# Tuning a minibinder against a HEAT repeat-containing protein from Bryocella elongata

Target sequence: MIAARRSGVRQRETIPCASAAGRLAKGPAAGLGAANAIARESLADGAKLNELVEALADARGLVRHRAANALKKMQREDPVVLEPFTKQILDAAAKEQDLRARWNLVEVLGHLPLKGRNRALALELLFEAMRDESAILRANAMQSLADQAILDPKLLPRMLPIVRAALEDPGAAMRARARRLLRSLQRLPSQR

Starting binder: MDKISLTFSINSIEDAAELVLKLGEKIEKRYGYKIKAFEYDKKMQEGFLELKNLNSDDDDDNAEIQFKFDKDSKELYIDLYNMTEDEVDELFD

Computed backbone of the complex, before any changes:
């Protein structure tokens, strides 16, 4: 028996101190695991937010998509909270190939305050997502581009033909989103 | 677009599609909508439901449900658009 060696020393043992990535890898099959808890904590603690953003580069797809989900929720609570991490998020999004993570990341990109090279990269990623096989990803990318076009009307001449073409997209999600966006974008007062 | 996000444990995209369609039928009966489009994609593990608001001539008032299934974790992600929190809460009460 090795009990004397193990039982004689009172140690913090088997599970390492939980990083954001470690917490996101764990939990029952139900829900998003710890993503909701980490999102709430990260709104109040910049060190936890740093760890959460780093989890976007984790080798495990499950960790990456749960991290992206948490960031999306934080953005709903505090629209500018992710601004300091814009480049890191864009670099992660450019590398991401897992559809689950990409579902969340295209929504995050739509709400970032984008300027300069970061804006150019984000728009490139969103326009690339418009060509994806996933109708849900295409529809959410189109929504994110429309959100950016509201902030930057110079995008409207490029967006309107794309939205019109999407009325004939094979995906119902794309067609429904196209109808809504076409009406919304055509009503923008500054573009008359 | 405002949305409400829900997560469920479920075993397959087919079960997810069945759940979402049943939610759509409940929304039809309870809130005066009509299912306009329903589809899912087994390869992409995702789907979509559109509900026409029968109390409006404006398609902007249609409700939409996007659903996405993670086959590794058995997690179903549902996003509901153009429904209130009270309406969504009542679907599960």
């Amino acid at each position: 028996m090795i009990a004397a060696r193990r039982s004689g020393v009172r140690q913090r043992e088997t599970i390492p101190c939980a990083s954001a990535a470690g917490r996101l890898a764990k939990g029952p099959a139900a829900g998003l695991g710890a993503a909701n808890a980490i999102a709430r904590e990260s709104l109040a603690d910049g060190a936890k937010l740093n760890e959460l953003v780093e989890a976007l580069a984790d080798a495990r797809g499950l960790v990456r998509h749960r991290a992206a989900n948490a960031l999306k929720k934080m953005q709903r609570e505090d629209p500018v909270v992710l601004e300091p991490f814009t480049k890191q998020i864009l670099d992660a999004a450019a590398k991401e190939q897992d559809l689950r993570a990409r579902w969340n990341l295209v929504e995050v990109l739509g709400h970032l305050p984008l300027k300069g090279r970061n804006r150019a990269l984000a728009l490139e990623l969103l326009f690339e997502a418009m060509r994806d096989e996933s109708a849900i990803l295409r529809a959410n990318a189109m929504q994110s581009l429309a959100d950016q076009a509201i902030l930057d009307p110079k995008l409207l001449p490029r967006m309107l033909p794309i939205v019109r073409a999407a009325l004939e997209d094979p995906g119902a999600a794309m067609r429904a989103r196209a109808r809504r966006l076409l009406r919304s974008l055509q009503r923008l007062p500054s573009q008359r | 677009m405002d949305k409400i996000s829900l997560t469920f444990s479920i075993n397959s995209i087919e079960d997810a599609a069945e759940l979402v369609l049943k939610l759509g039928e409940k929304i039809e009966k309870r809130y005066g909508y009509k299912i306009k489009a329903f589809e899912y994609d087994k390869k992409m593990q995702e789907g979509f439901l559109e509900l026409k608001n029968l109390n409006s001539d404006d398609d902007d008032d249609n409700a939409e449900i996007q659903f996405k299934f993670d086959k590794d974790s058995k997690e179903l992600y549902i996003d509901l658009y153009n429904m209130t929190e009270d309406e969504v809460d009542e679907l599960f009460d």

All structures and effects described here come from computation, with nothing measured in the lab.

## 1. What do D2Y, T7S and S9P do?

In the starting design, our reference, loop residue Asp2 has no steady contact. On strand 1, Thr7 rests on target Gly31 and Ser9 grazes target Ala30.

Prediction: Affinity decreases. Tyr2 hydrogen-bonds to target Arg76, Ser7 to the Gly31 backbone, and Pro9 meets Ala30, but the binder shifts. Proline lacks a backbone NH and may distort the strand.

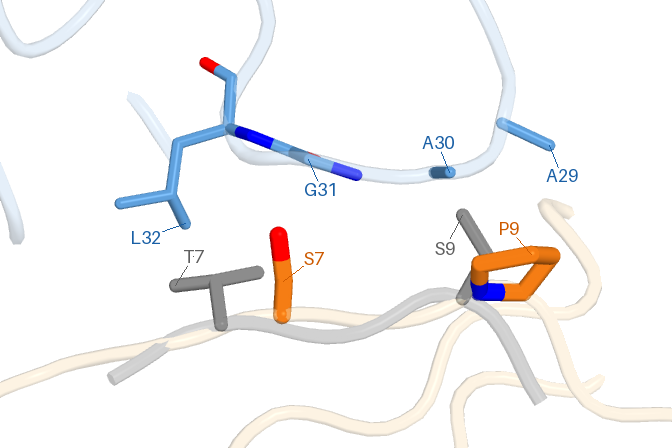
T7S and S9P near target Ala30 and Gly31, with old side chains gray, new ones orange and target residues blue. Dashes in these pictures mark polar contacts in a single prediction; only those that persist from model to model count as bonds in the text.

## 2. How do Q45M, E75K and D79F fare?

Gln45, on strand 3, brushes target Trp103. On strand 5, Glu75 pairs with target Arg66, and Asp79 sits near the like-charged target Glu107.

Prediction: The mutant is far inferior by the score. The binder moves and Phe79 reaches Trp103, while Met45 and Lys75 hold nothing. Lysine may be unwelcome near the target's arginines.

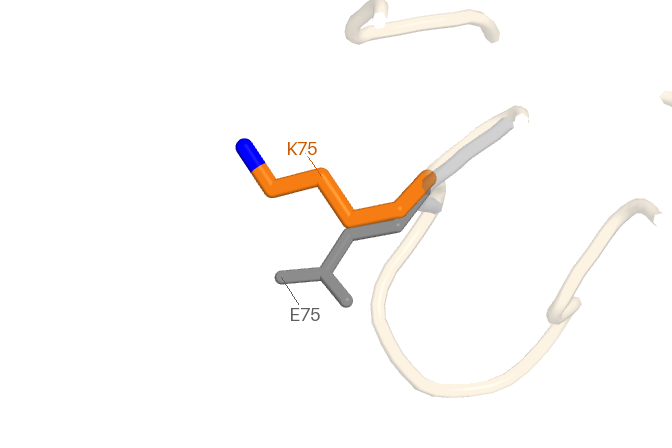
E75K, with the old binder laid onto the new pose and no target residue close enough to draw.

## 3. What about M44Y, F48L and D60N?

Loop residue Met44 lies against target Glu133 and Ser134, and Phe48, on strand 3, covers target Ala172, Ala173 and Ala176. Loop residue Asp60 forms a salt bridge with target Arg187.

Prediction: The set is computed to be highly unfavorable, with no reliable binding mode. Leucine may cover the alanine patch less well than a flat ring, though no substitution is isolated.

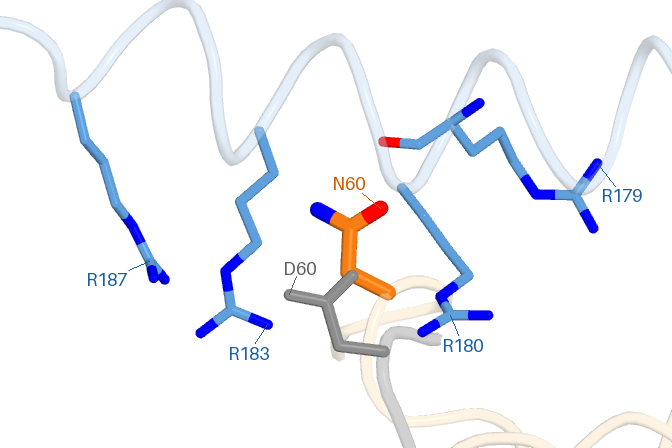
D60N beside target Arg180, Arg183 and Arg187.

## 4. What follows from M44F, D60F and K68N?

Met44 and Asp60 change again, joined by Lys68 on strand 4, which leans on target Trp103 and Ile136 near the positive target Lys72.

Prediction: Affinity decreases sharply. Phe44 keeps methionine's partners, Phe60 lies on target Arg180, and Asn68 meets target Arg100 and Trp103. The binder shifts, and its Gln66 loses a hydrogen bond to target Asn140, which may contribute.

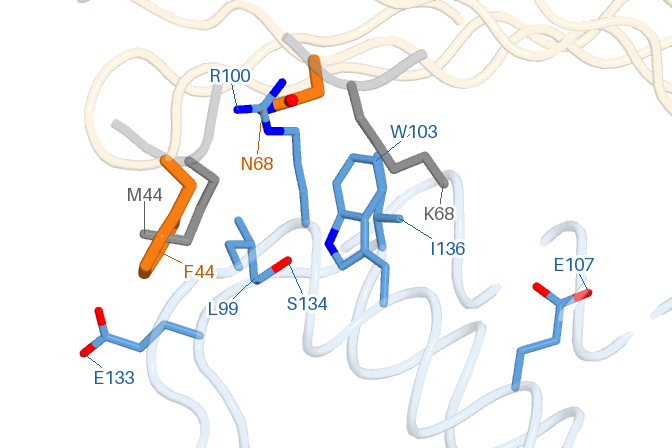
M44F and K68N with target Arg100, Trp103, Glu133 and Ser134.

## 5. Where do E39D, E50P and Q66E lead?

Glu39, on strand 2, hydrogen-bonds to the backbone of target Ala172. Glu50, on strand 3, pairs with target Arg179. Gln66, on strand 4, touches target Ile136 and bonds to Asn140.

Prediction: These are expected to reduce affinity greatly. Asp39 and Pro50 lose their contacts, probably through shorter reach and a disturbed strand. Glu66 gains a salt bridge to target Arg177, but binder Glu64 loses its own.

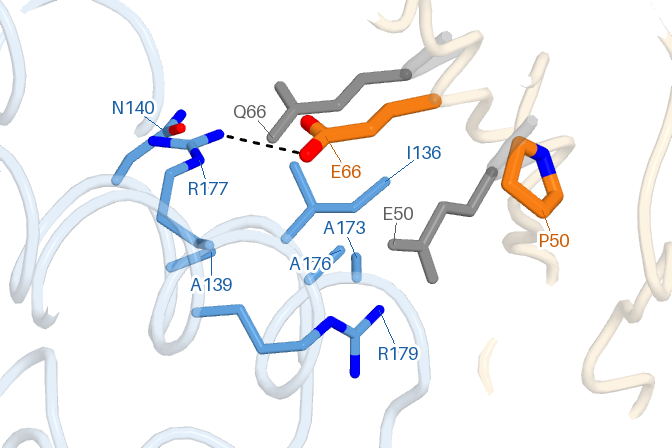
Q66E and E50P with target Ile136, Asn140, Arg177 and Arg179.

## 6. What happens with E46S, E50P and E75L?

Glu46, on strand 3, hydrogen-bonds to target Trp103, Ser134 and the backbone of Ala135 and Ile136. Glu50 and Glu75 pair with target Arg179 and Arg66.

Prediction: Affinity decreases steeply, and no dependable pose emerges. Serine is probably too short for Glu46's network, although the proline could also be responsible.

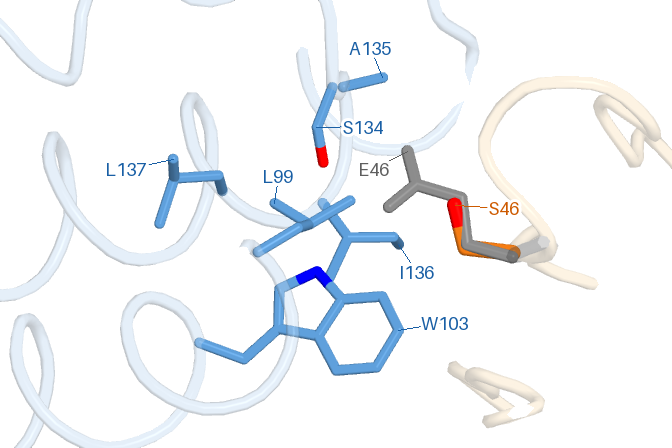
E46S laid onto the reference pose, near target Ser134, Ala135 and Ile136.

## 7. How do K36V, Q66R and Y77F compare?

Lys36, on strand 2, sits near the like-charged target Arg179. Gln66 bonds to target Asn140, and Tyr77, on strand 5, rests against target Leu32 and His65.

Prediction: By the score, this mutant is much inferior. Val36 has no steady partner, and Phe77 moves to target Arg100 as the binder shifts. Arg66 of the binder keeps the Asn140 bond but may be repelled by target Arg177.

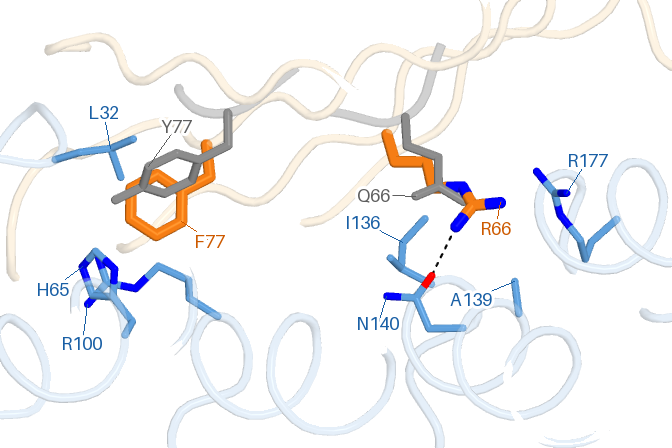
Q66R and Y77F with target His65, Arg100, Asn140 and Arg177.

## 8. What do D60L, E64L and K68L bring?

Asp60 pairs with target Arg187, and Glu64, on strand 4, with target Arg177 and Arg180. Lys68 touches target Trp103 close to Lys72.

Prediction: Affinity increases, and this mutant becomes the reference. Leu60 lies along target Arg180 and Arg183, keeping its backbone bond to Arg180. Leu64 also meets Arg180, and Leu68 nestles against target Leu99, Arg100 and Trp103.

Arginine has a greasy stem beneath its charged tip, so nonpolar packing plausibly outweighs the lost salt bridges. Removing the lysine may also ease repulsion.

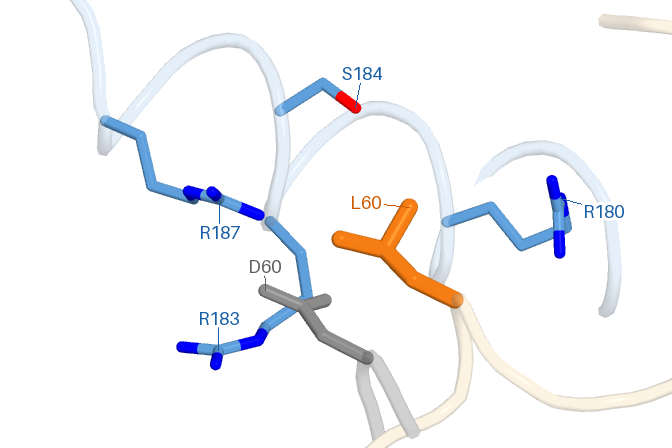
D60L with target Arg180, Arg183 and Arg187.

## 9. What is the effect of T7S, D59E and E75S?

In the new reference, Thr7 bonds to the backbone of target Ala29 and Gly31. Loop residue Asp59 pairs with target Arg179, and Glu75 with target Arg66 and Arg100.

Prediction: The combination is expected to enhance affinity and is carried forward as the reference. Ser7 keeps the Gly31 bond, and the longer Glu59 adds packing on target Arg180. Ser75 bonds to the backbone of target Ala30, while binder Tyr77 gains bonds to target Ala29 and His65. Small side chains may let this target loop settle closer.

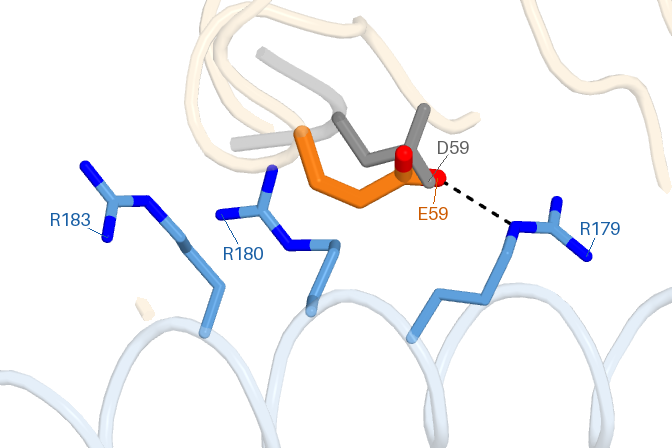
D59E with target Arg179, Arg180 and Arg183.

## 10. How do Q66F, D70R and S75N perform?

Gln66 now hydrogen-bonds to target Asn140 and Arg177. Asp70, on strand 4, has no steady partner, and Ser75 holds target Ala30.

Prediction: The mutant is computed to be unfavorable. Arg70 finds target Asp98, but Phe66 packs without glutamine's hydrogen bonds and Asn75 only skims the target loop. Those lost bonds are a likely cost.

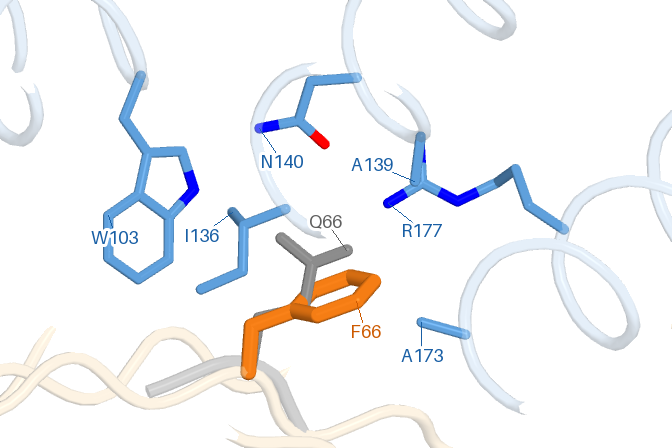
Q66F with target Trp103, Ile136, Asn140 and Arg177.

## 11. What comes of M1R, L60G and Q66E?

Met1, at the binder's tip, touches target Gln143, Arg177 and Arg180. Leu60 lies across target Arg180, Arg183 and Arg187, and Gln66 links target Asn140 and Arg177.

Prediction: Affinity decreases markedly. Arg1 loses contact, and Gly60 has no side chain to pack. Glu66 pairs with Arg177 but drops Asn140. The salt bridge apparently cannot repay these losses.

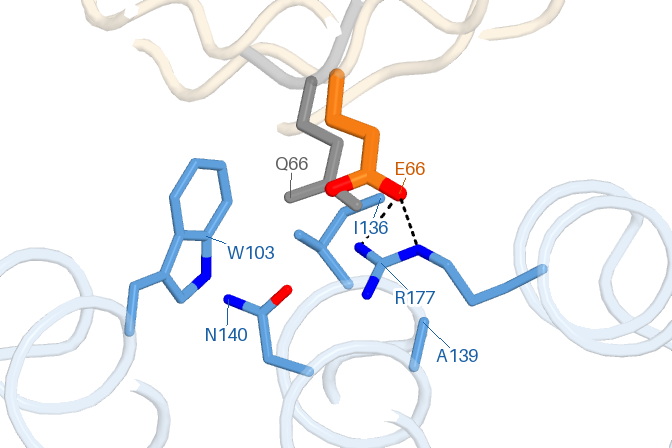
Q66E with target Ile136, Asn140 and Arg177.

## 12. And E46P, F67W and D79M?

Glu46 grips target Ser134, Ala135 and Ile136. Phe67, on strand 4, hardly reaches target Trp103, and Asp79 remains near target Glu107.

Prediction: A large reduction in affinity is expected, and the binder cannot be placed with confidence. Proline cannot reproduce Glu46's hydrogen bonds and may buckle the strand, though the bulkier Trp67 is also a suspect.

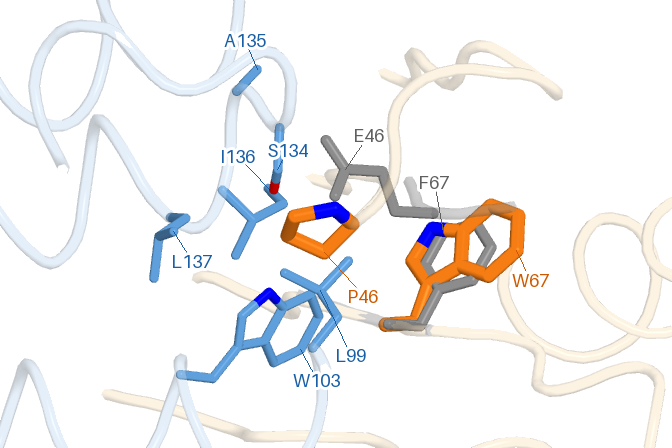
E46P and F67W laid onto the reference pose, near target Trp103, Ser134 and Ile136.

## 13. What do M44E, S75N and Y77R change?

Met44 rests on target Glu133 and Ser134, and Ser75 on target Ala30. Tyr77 bonds to target Ala29 and His65 and leans on Arg100.

Prediction: The mutant is far inferior by the score, with no trustworthy pose. Like charges may be the cause, since Glu44 would face target Glu133 and Arg77 would face target Arg100.

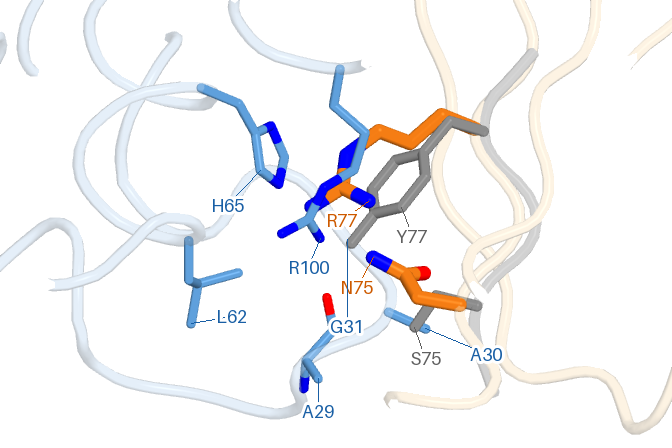
Y77R and S75N laid onto the reference pose, near target Ala30, His65 and Arg100.

## 14. Where do D2Y, S5D and D70S leave things?

Asp2 touches target Arg76, Ser5 on strand 1 bonds to target Asn69, and Asp70 is unpaired.

Prediction: Affinity is essentially unchanged, so the reference stays. Asp5 adds a salt bridge to target Lys73 and Ser70 bonds to target Arg100. Tyr2 lets go, however, and binder Lys3 loses its bond to target Asn104. Gains and losses seem to cancel.

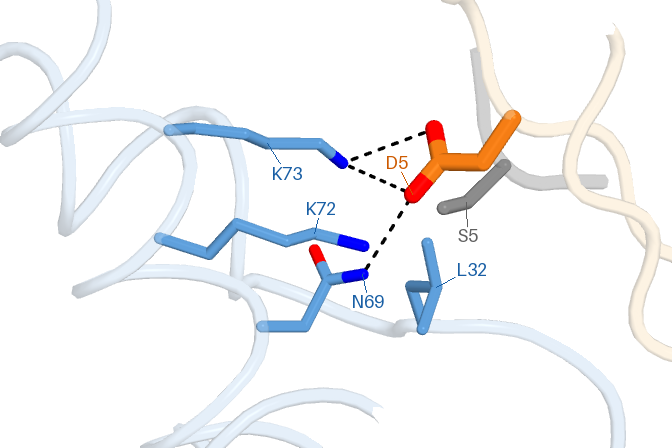
S5D with target Asn69, Lys72 and Lys73.

## 15. What results from M1Q, E59D and D70K?

Met1 touches target Gln143, Arg177 and Arg180. Glu59 pairs with target Arg179 and packs against Arg180, while Asp70 remains free.

Prediction: The set is computed to be about neutral and is not kept. Gln1 only brushes Gln143, and Asp59 retains the salt bridge with less packing. A new pairing of Lys70 with target Asp98 may compensate.

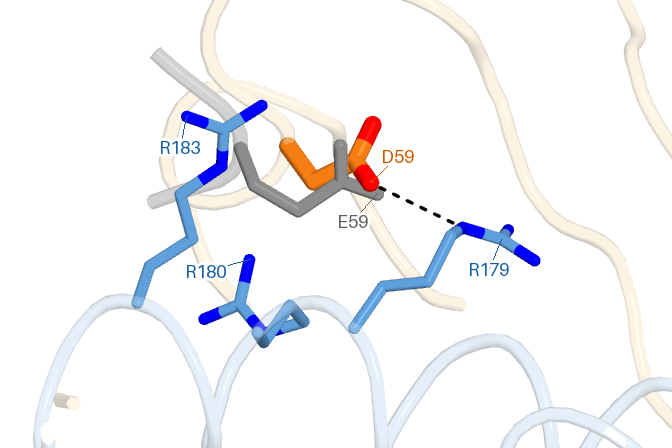
E59D with target Arg179, Arg180 and Arg183.

## What this target wants

The best design is mutant 9, which carries T7S, D59E, D60L, E64L, K68L and E75S. It has a confidently modelled interface and is far superior to the start by the score.

Final binder: MDKISLSFSINSIEDAAELVLKLGEKIEKRYGYKIKAFEYDKKMQEGFLELKNLNSDDELDNALIQFLFDKDSKSLYIDLYNMTEDEVDELFD

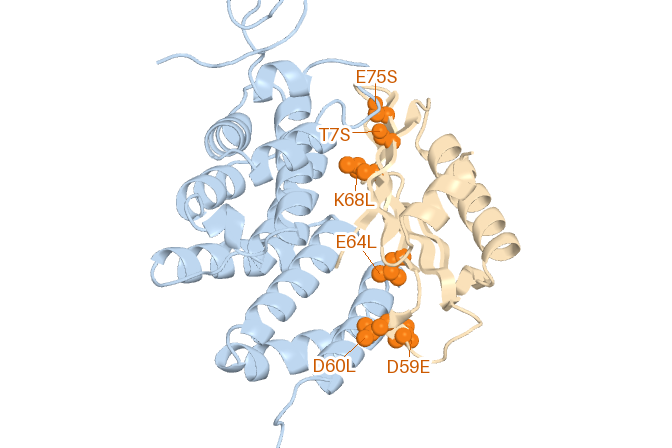
The final complex, with the target pale blue, the binder pale orange and substituted side chains as orange spheres.

Because substitutions came in groups, preferences at single positions are inferences. The predictions favor leucine at binder positions 60 and 64, against the target's arginine stems, and at 68, beside target Trp103. They also favor keeping Phe48 over the alanine patch and Met44 against target Glu133 and Ser134.

Among the binder's polar residues, they favor Glu46 for the target backbone at Ala135 and Ile136, Glu39 for Ala172, and Gln66 for Asn140 and Arg177. Acids at binder positions 50, 58 and 59 complement the target's Arg179, Arg183 and Arg187. Serines at 7 and 75, together with Tyr77, suit the target loop from Ala29 to Gly31.

The predictions argue against prolines in the strands, stripping the side chain from position 60, and positive charges at 66, 75 or 77. An extra salt bridge is no guarantee of higher predicted affinity, especially when it comes with lost packing or hydrogen bonds.